# Antibody mutations against a polymerase beta nucleotidyltransferase domain

The target, a polymerase beta nucleotidyltransferase domain-containing protein from Nitrospiraceae: MGIARMQTNQVVGQNVLSLVEQKVRELARTILASESYVKIFVFGSQATGRSVTRSDIDLGIDVGHPIAPEDLAAIREALDGLPILQRVDVVDFSSVDETFKAVALQKIKNVYERQAA

The starting antibody Fv: VH: EVQLVESGGGLVQPGGSLRLSCAASGFTFSKNEMNWVRQAPGKGLEWVGEIGGKYGGGTTHYAESVKGRFTISRDDSKNSLYLQMNSLKTEDTAVYYCARLSPIPKPNESEDAYKSPWGQGTTVTVSS VL: DIVMTQTPLSLSVTPGQPASISCKSSQSLEDYLDDLYLNWVLQKPGQSPQRLIYEASNRDSGVPDRFSGSGSGTDFTLKISRVEAEDVGVYYCMQALEGYTFGQGTKLEIK

The predicted pose of the binder on its target:
């Protein structure tokens, strides 16, 4: 029982991205298991033109085609369940225009990639 | 030339309403978030709120001091930003600025895409 | 809410001498791509505010190179290497990570 205090305090703030990365790898193997091409990355909020908090994580997913709405909803729900203060905003990169992509892809941090031969 | 021009300021009694306008030119208004910032007499700058551009879904966010009383809107066909102020209080007395605080750079856009213009301001006085 | 604290609130400088303004935020202004969401804004007497520095260290077009911004995390500094008479006014830091919040301002005067 001595771990609960450390777990609560240490999750906030410093390991947020690693928790997201771990969950993303799990989701890639489950919800996106049937996709032969998967690329998941963090991108900068400047591409969205949003006035939303820029401390939130903008996560791009590209599977080469639009993600089924039910799968995208399940991905969002799973990320919402993480024990973090930040929101994770998920964007399907097959559903955005080329201008958005050009700005967003200038600076990314790759989280997960799968390419079948 | 990138330009923002505010209008609609004036004298109003506490509890009253006023609508401010901001005319924009020289940049792609529809793609950019836009902001209202105010400055009370002799005081510093205070952010009032923002409205997102086309790719941000036009969502609005407000400072806690004005939430529920002020509404930001935009008309992209007229390159115009608006601030509807309701239930005005004496502490709302300020010069109100229209501003583009975080320009969105695009490949191949002119250097004007990086400018962060502010208007000249319009004065709102809330007094009995 | 992110609190922005500037020091000093007032600064009187002999022309040609350096000036330094500190800005501290209540939380880190870095995102997960290491971009810094801290800007510096100057309001000259009788004028509207104008941005000087964006993303902590990038000068806006037309800003003299005697102005430099630095810092990371929660601690940021604006430096003027040689103050000139035209530099008088109020300097604000502004966070752009979660909405916008201005510091209290630092009034720069000559002498």
């Amino acid at each position: 029982m001595g771990i609960a205090r450390m777990q609560t305090n240490q999750v906030v703030g410093q390991n947020v991205l690693s928790l997201v990365e771990q969950k993303v790898r799990e989701l890639a193997r489950t919800i996106l298991a049937s996709e032969s091409y998967v690329k998941i990355f963090v991108f900068g909020s400047q591409a969205t033109g949003r006035s939303v908090t820029r401390s939130d994580i903008d996560l791009g997913i590209d599977v080469g085609h639009p993600i089924a709405p039910e799968d995208l909803a399940a991905i969002r729900e799973a990320l919402d369940g993480l024990p973090i203060l930040q929101r994770v905003d998920v964007v399907d990169f097959s559903s955005v225009d080329e201008t958005f992509k050009a700005v967003a892809l200038q600076k990314i941090k790759n989280v997960y990639e799968r390419q079948a031969a | 030339e990138v330009q923002l021009v505010e209008s609609g300021g004036g004298l109003v009694q506490p509890g009253g309403s006023l609508r401010l306008s901001c005319a924009a030119s020289g940049f792609t208004f529809s793609k950019n978030e836009m902001n209202w910032v105010r400055q009370a007499p002799g005081k510093g700058l205070e952010w009032v709120g923002e409205i997102g551009g086309k790719y941000g879904g036009g969502t609005t966010h407000y400072a806690e001091s004005v939430k529920g009383r002020f509404t930001i809107s935009r008309d992209d066909s007229k390159n115009s930003l608006y601030l509807q102020m309701n239930s005005l209080k004496t502490e709302d007395t300020a010069v109100y600025y229209c501003a583009r605080l975080s320009p969105i750079p695009k490949p191949n856009e002119s250097e004007d895409a990086y400018k962060s213009p502010w208007g000249q301001g319009t004065t709102v006085t809330v007094s009995s | 809410d992110i609190v922005m604290t500037q020091t000093p609130l007032s600064l009187s400088v002999t022309p040609g001498q350096p000036a330094s303004i500190s800005c501290k935020s209540s939380q880190s202004l870095e995102d997960y791509l290491d971009d810094l969401y801290l800007n510096w804004v100057l309001q000259k007497p009788g004028q509207s505010p104008q941005r000087l520095i964006y993303e902590a260290s990038n000068r806006d077009s037309g800003v003299p190179d005697r102005f430099s911004g630095s810092g990371s995390g929660t601690d940021f500094t604006l430096k003027i290497s040689r103050v000139e008479a035209e530099d008088v006014g109020v300097y604000y830091c502004m966070q752009a990570l979660e909405g916008y919040t201005f510091g209290q301002g630092t009034k720069l005067e000559i002498k």

Numbering runs sequentially along each chain; antibody residues are marked heavy or light. The heavy chain meets target Thr48, Gly49, Ser51, Val52 and Asp97. Light CDR-L1 reaches target Val42, Phe43, Arg54, Ile57 and Lys107 to Lys109, while CDR-L3 lies along target Arg54 and Ser55.

All structures and outcomes here are computed predictions, not measurements. Each variant is built on and compared with the template, the best design so far.

## Heavy Gly57Asp + light Tyr37Leu + light Glu98Gln

Problem: Heavy Gly57 has no stable contact, light Tyr37 rests on target Arg54, and light Glu98 hydrogen-bonds to target Ser55. What does replacing them do?

Solution: The ranking is about level, and the template stays. No reliable pose emerges to explain why.

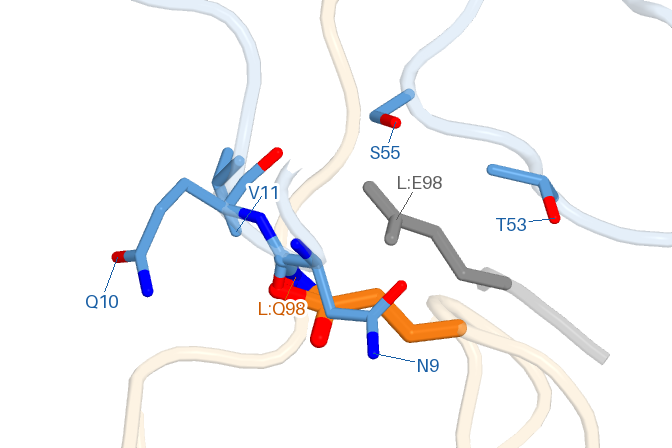
Light Glu98Gln near target Thr53 and Ser55, with the old side chain gray, the new one orange and target residues blue. Each close-up shows one of several predicted models, with close polar atoms joined by dashes; the discussion ignores those that don't recur across predictions.

## Light Asp35Glu

Problem: Light Asp35 forms a salt bridge with target Lys107. How does a longer acid fare?

Solution: It ranks worse. The pose is uncertain, but since charge is preserved, side-chain length probably matters.

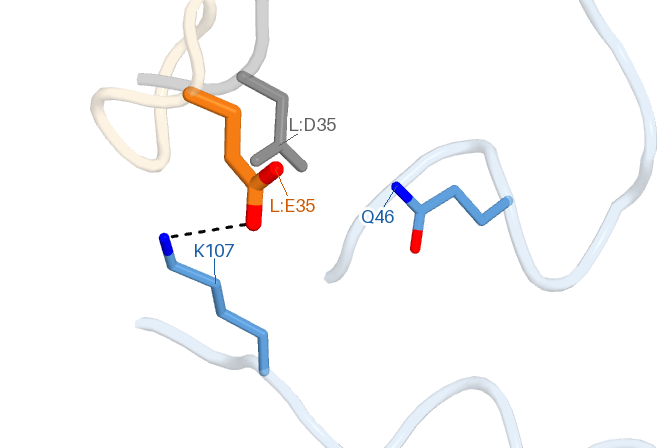
Light Asp35Glu with target Gln46 and Lys107.

## Heavy Gly56Thr + light Leu97Val

Problem: Heavy Gly56 and light Leu97 make backbone hydrogen bonds to target Thr48 and Arg54, respectively. What if both become beta-branched?

Solution: Predicted affinity falls. Branching near the backbone could strain either bond, though there is no dependable structure to check.

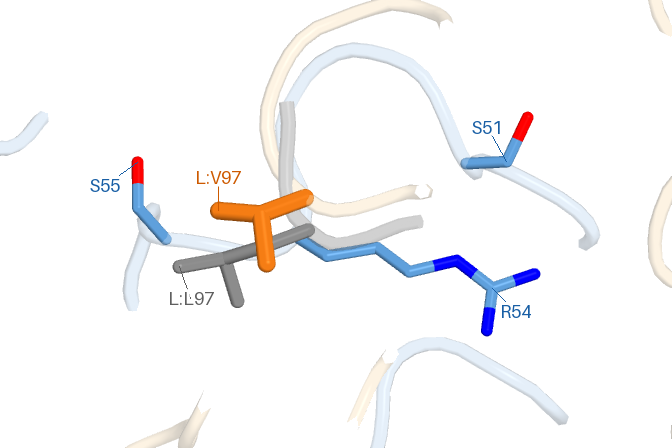
Light Leu97Val with target Ser51, Arg54 and Ser55.

## Light Asp35Trp + light Tyr37Glu

Problem: Light Asp35 pairs with target Lys107, and light Tyr37 touches target Arg54. What happens when the acidic position turns aromatic and the aromatic one acidic?

Solution: The calculation disfavors the pair and leaves the pose unresolved. Removing the salt bridge is one plausible cost.

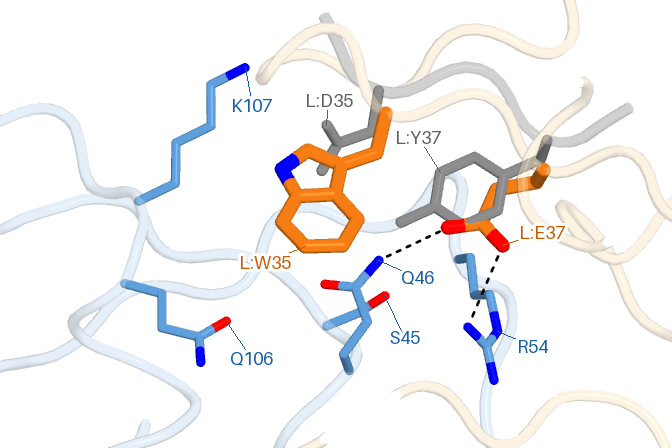
Light Asp35Trp + Tyr37Glu with target Gln46, Arg54 and Lys107.

## Heavy Ser102Ile

Problem: Heavy Ser102, in CDR-H3, only grazes target Arg54. What does a larger, nonpolar residue do?

Solution: The modelled interface improves, and this becomes the template. Heavy Ile102 packs against target Arg54, which also gains a hydrogen bond from light Tyr100. Isoleucine may steady the arginine by supporting its hydrocarbon stem.

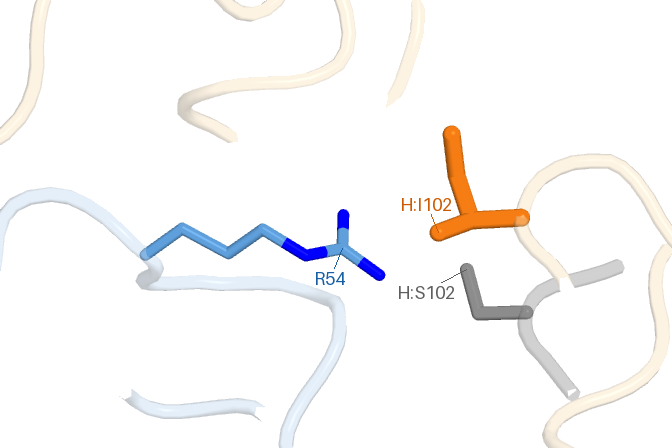
Heavy Ser102Ile beside target Arg54.

## Light Tyr32Ile + light Leu33Val + light Glu98Tyr

Problem: Light Tyr32 contacts target Ile57, light Leu33 sits against target Phe43, Lys107 and Lys109, and light Glu98 bonds to target Ser55. How do these replacements compare?

Solution: They rank far worse, with no trustworthy pose. Smaller, beta-branched residues may loosen CDR-L1, although light Tyr98 could share the blame.

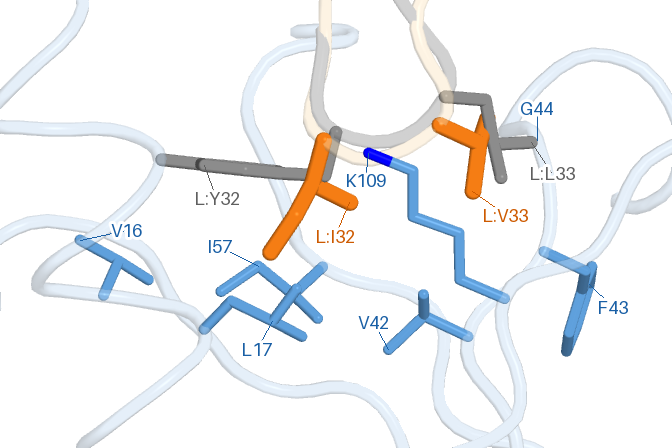
Light Tyr32Ile + Leu33Val with target Phe43, Ile57 and Lys109.

## Light Glu30Leu

Problem: Light Glu30, in CDR-L1, makes no lasting target contact. Does removing its charge matter?

Solution: Predicted affinity is essentially unchanged, and the template stays. Leucine does not engage the target either.

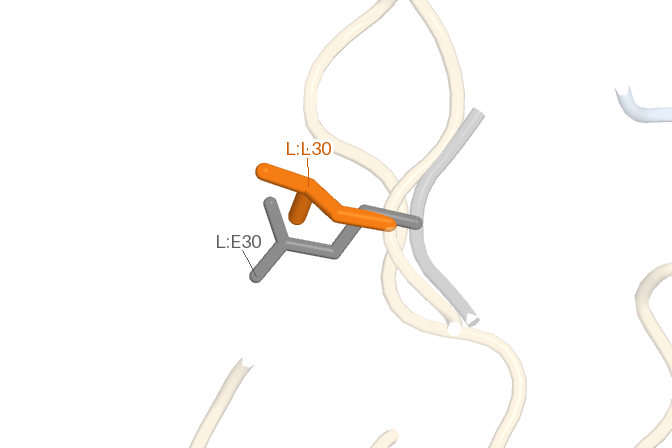
Light Glu30Leu, with no target residue near enough to draw.

## Heavy Lys106Ile + light Glu30Leu + light Tyr37Asn

Problem: Heavy Lys106, in CDR-H3, and light Glu30 lack stable contacts, while light Tyr37 leans on target Arg54. What follows from changing them together?

Solution: Predicted affinity rises, and all three mutations enter the template. Heavy Ile106 meets target Thr99, and heavy Ile104 reaches target Val103. Light Asn37 hydrogen-bonds to target Arg54 as light Tyr100 loses that bond. Light Leu30 still makes no contact and is neutral alone, so the gain probably comes from one or both of the other mutations.

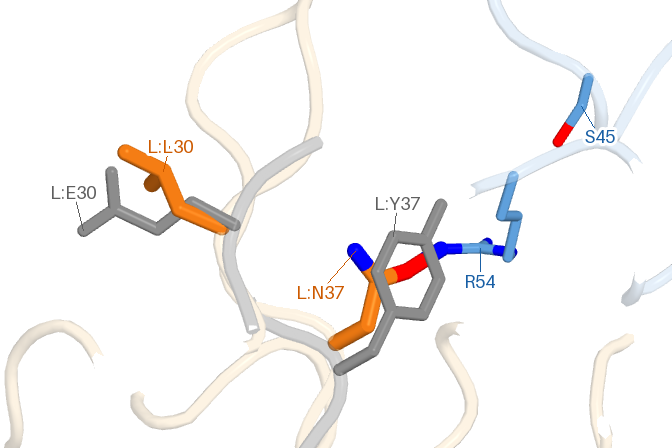
Light Tyr37Asn + Glu30Leu with target Ser45 and Arg54.

## Heavy Gly52Ser

Problem: Heavy Gly52, in CDR-H2, brushes target Gly49. What does adding a small side chain do?

Solution: The variant ranks about the same and is not kept. Serine also only skims target Gly49, while heavy Glu33 and light Tyr100 lose contacts with target Ser51 at no evident cost.

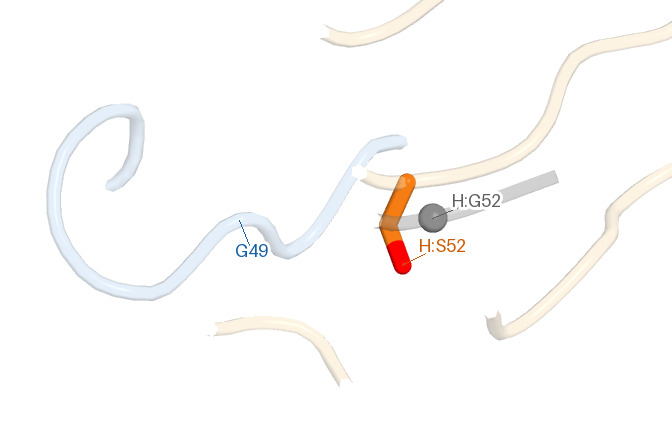
Heavy Gly52Ser beside target Gly49.

## Heavy Tyr55Ser

Problem: Heavy Tyr55, in CDR-H2, lies against target Thr48 and Phe100 and hydrogen-bonds to target Asp97. What if its ring goes?

Solution: The calculation shows no clear preference, so tyrosine stays. Serine retains only target Thr48, and heavy Lys54 loses its salt bridge to target Asp97. The contacts do not explain this tolerance.

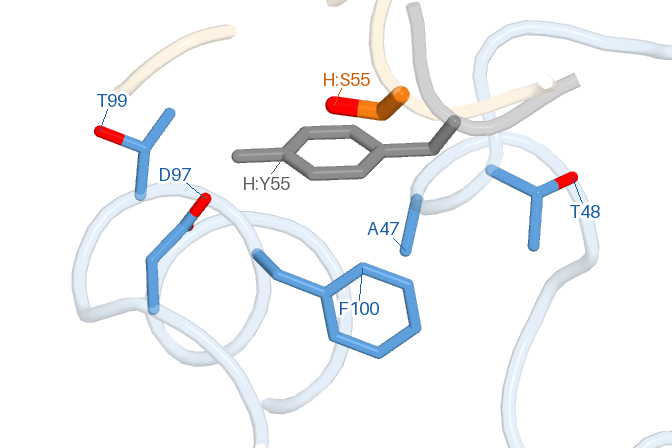
Heavy Tyr55Ser with target Thr48, Asp97 and Phe100.

## Light Leu33Tyr + light Leu97Gln

Problem: Light Leu33 nestles among target Val42, Phe43 and Lys107 to Lys109; light Leu97 lines target Arg54 and Ser55. How do more polar replacements fare?

Solution: They are expected to reduce affinity sharply. No convincing pose results; tyrosine may overfill the hydrophobic niche, or glutamine may weaken CDR-L3 packing.

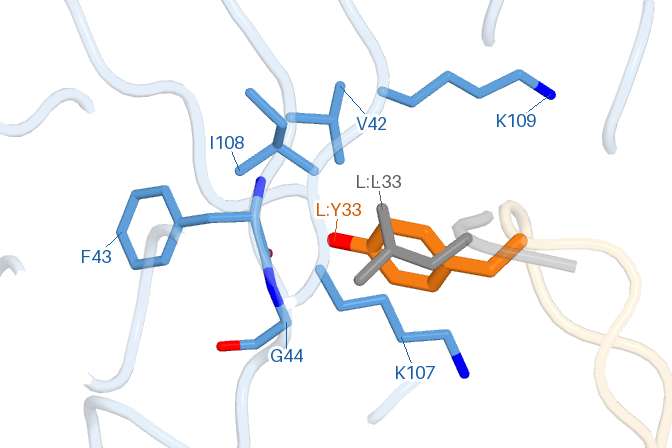
Light Leu33Tyr with target Val42, Phe43 and Ile108.

## Heavy Tyr55Phe + light Glu98Ser

Problem: Heavy Tyr55 hydrogen-bonds to target Asp97, and light Glu98 to target Ser55. What does altering both side chains do?

Solution: Predicted affinity holds roughly steady, and the template stays. Both bonds vanish, as do heavy-chain bonds to target Ser51. Heavy Phe55 adds contact with target Thr99, perhaps compensating, while light Ser98 scarcely reaches the target.

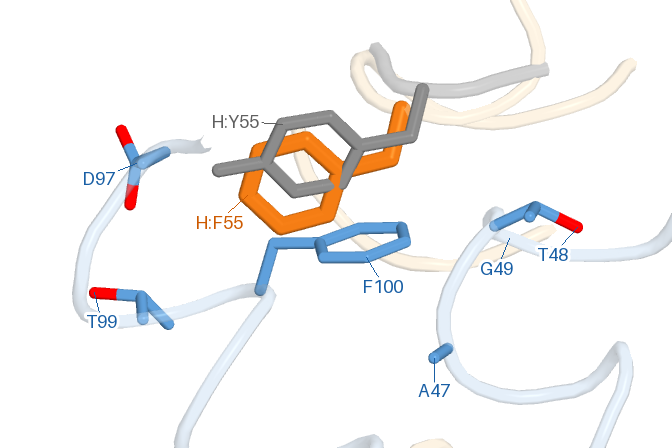
Heavy Tyr55Phe with target Thr48, Asp97, Thr99 and Phe100.

## Heavy Pro107Lys + light Leu33Asn + light Tyr100Gln

Problem: Heavy Pro107 touches target Ala102, light Leu33 fills the niche by target Phe43, and light Tyr100 meets target Ser51. How does this polar set rank?

Solution: The modelled interface deteriorates. Heavy Lys107 makes no stable contact, and light Asn33 keeps the backbone bond to target Lys107 but loses target Val42, Ile108 and Lys109. Lost packing probably outweighs the new hydrogen bond from light Gln100 to target Ser51.

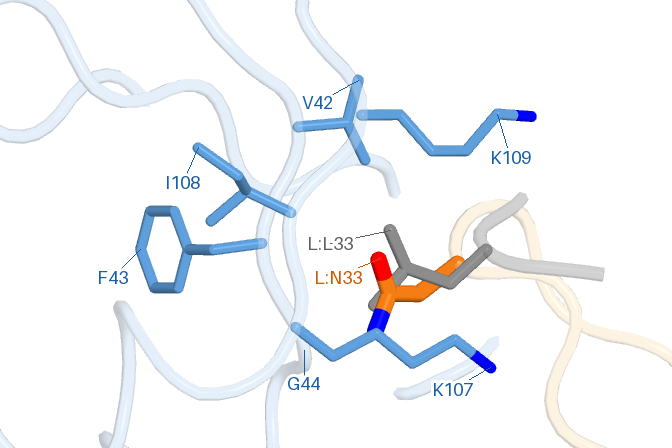
Light Leu33Asn with target Val42, Phe43, Gly44 and Lys107.

## Heavy Tyr55Trp + heavy Thr59His

Problem: Heavy Tyr55 covers target Thr48, Asp97 and Phe100, while heavy Thr59 grazes target Arg50. What do larger residues do here?

Solution: The calculation favors the pair, and both are kept. Heavy Trp55 preserves a hydrogen bond to target Asp97 and extends onto target Thr99 and Val103. Heavy His59 has no persistent contact, so the broader tryptophan ring is the likelier cause, though it is not tested alone.

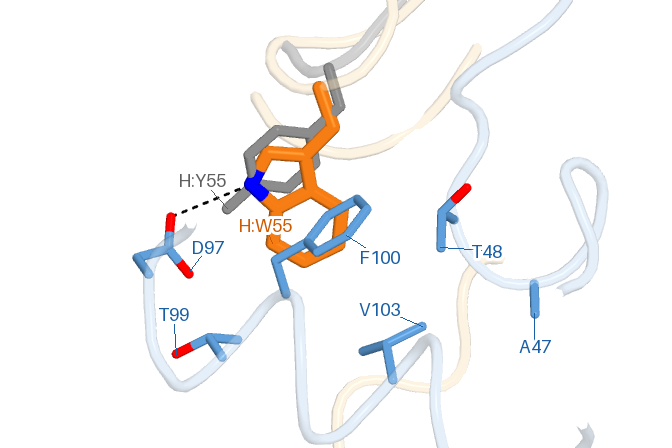
Heavy Tyr55Trp with target Thr48, Asp97, Thr99, Phe100 and Val103.

## Heavy Tyr55Trp + Thr59His + Ser102Ile + Lys106Ile, light Glu30Leu + Tyr37Asn

The best design overall: VH: EVQLVESGGGLVQPGGSLRLSCAASGFTFSKNEMNWVRQAPGKGLEWVGEIGGKWGGGHTHYAESVKGRFTISRDDSKNSLYLQMNSLKTEDTAVYYCARLIPIPIPNESEDAYKSPWGQGTTVTVSS VL: DIVMTQTPLSLSVTPGQPASISCKSSQSLLDYLDDLNLNWVLQKPGQSPQRLIYEASNRDSGVPDRFSGSGSGTDFTLKISRVEAEDVGVYYCMQALEGYTFGQGTKLEIK

It ranks far better than the start, and its interface is predicted with moderate confidence. In this model heavy Ile102 lies against target Gln46, and heavy Glu33 forms a salt bridge with target Arg54. Heavy Ile106 and light Asn37 no longer show steady contacts, so their roles remain tentative.

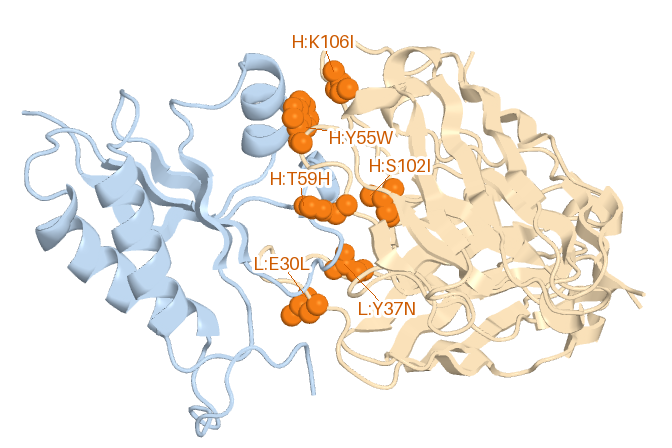
The final complex, with the target pale blue, the antibody pale orange and side chains that differ from the start as orange spheres.

## What does this target want from a binder?

On the light chain, the predictions favor Leu33 in the niche by target Phe43, aromatic Tyr32 beside it, and the short acid Asp35 opposite target Lys107. They also favor keeping light Leu97 along target Arg54 and Ser55. On the heavy chain, they favor nonpolar Ile102 and, in combination with other mutations, Ile106 and a broad Trp55 ring against the target helix carrying Phe100.

Avoid lengthening light Asp35, and be wary of replacing light Leu33 or Leu97: every such variant ranks worse, although those leucines never change alone. Light position 30 and the hydrogen bonds to target Ser51 appear to matter little.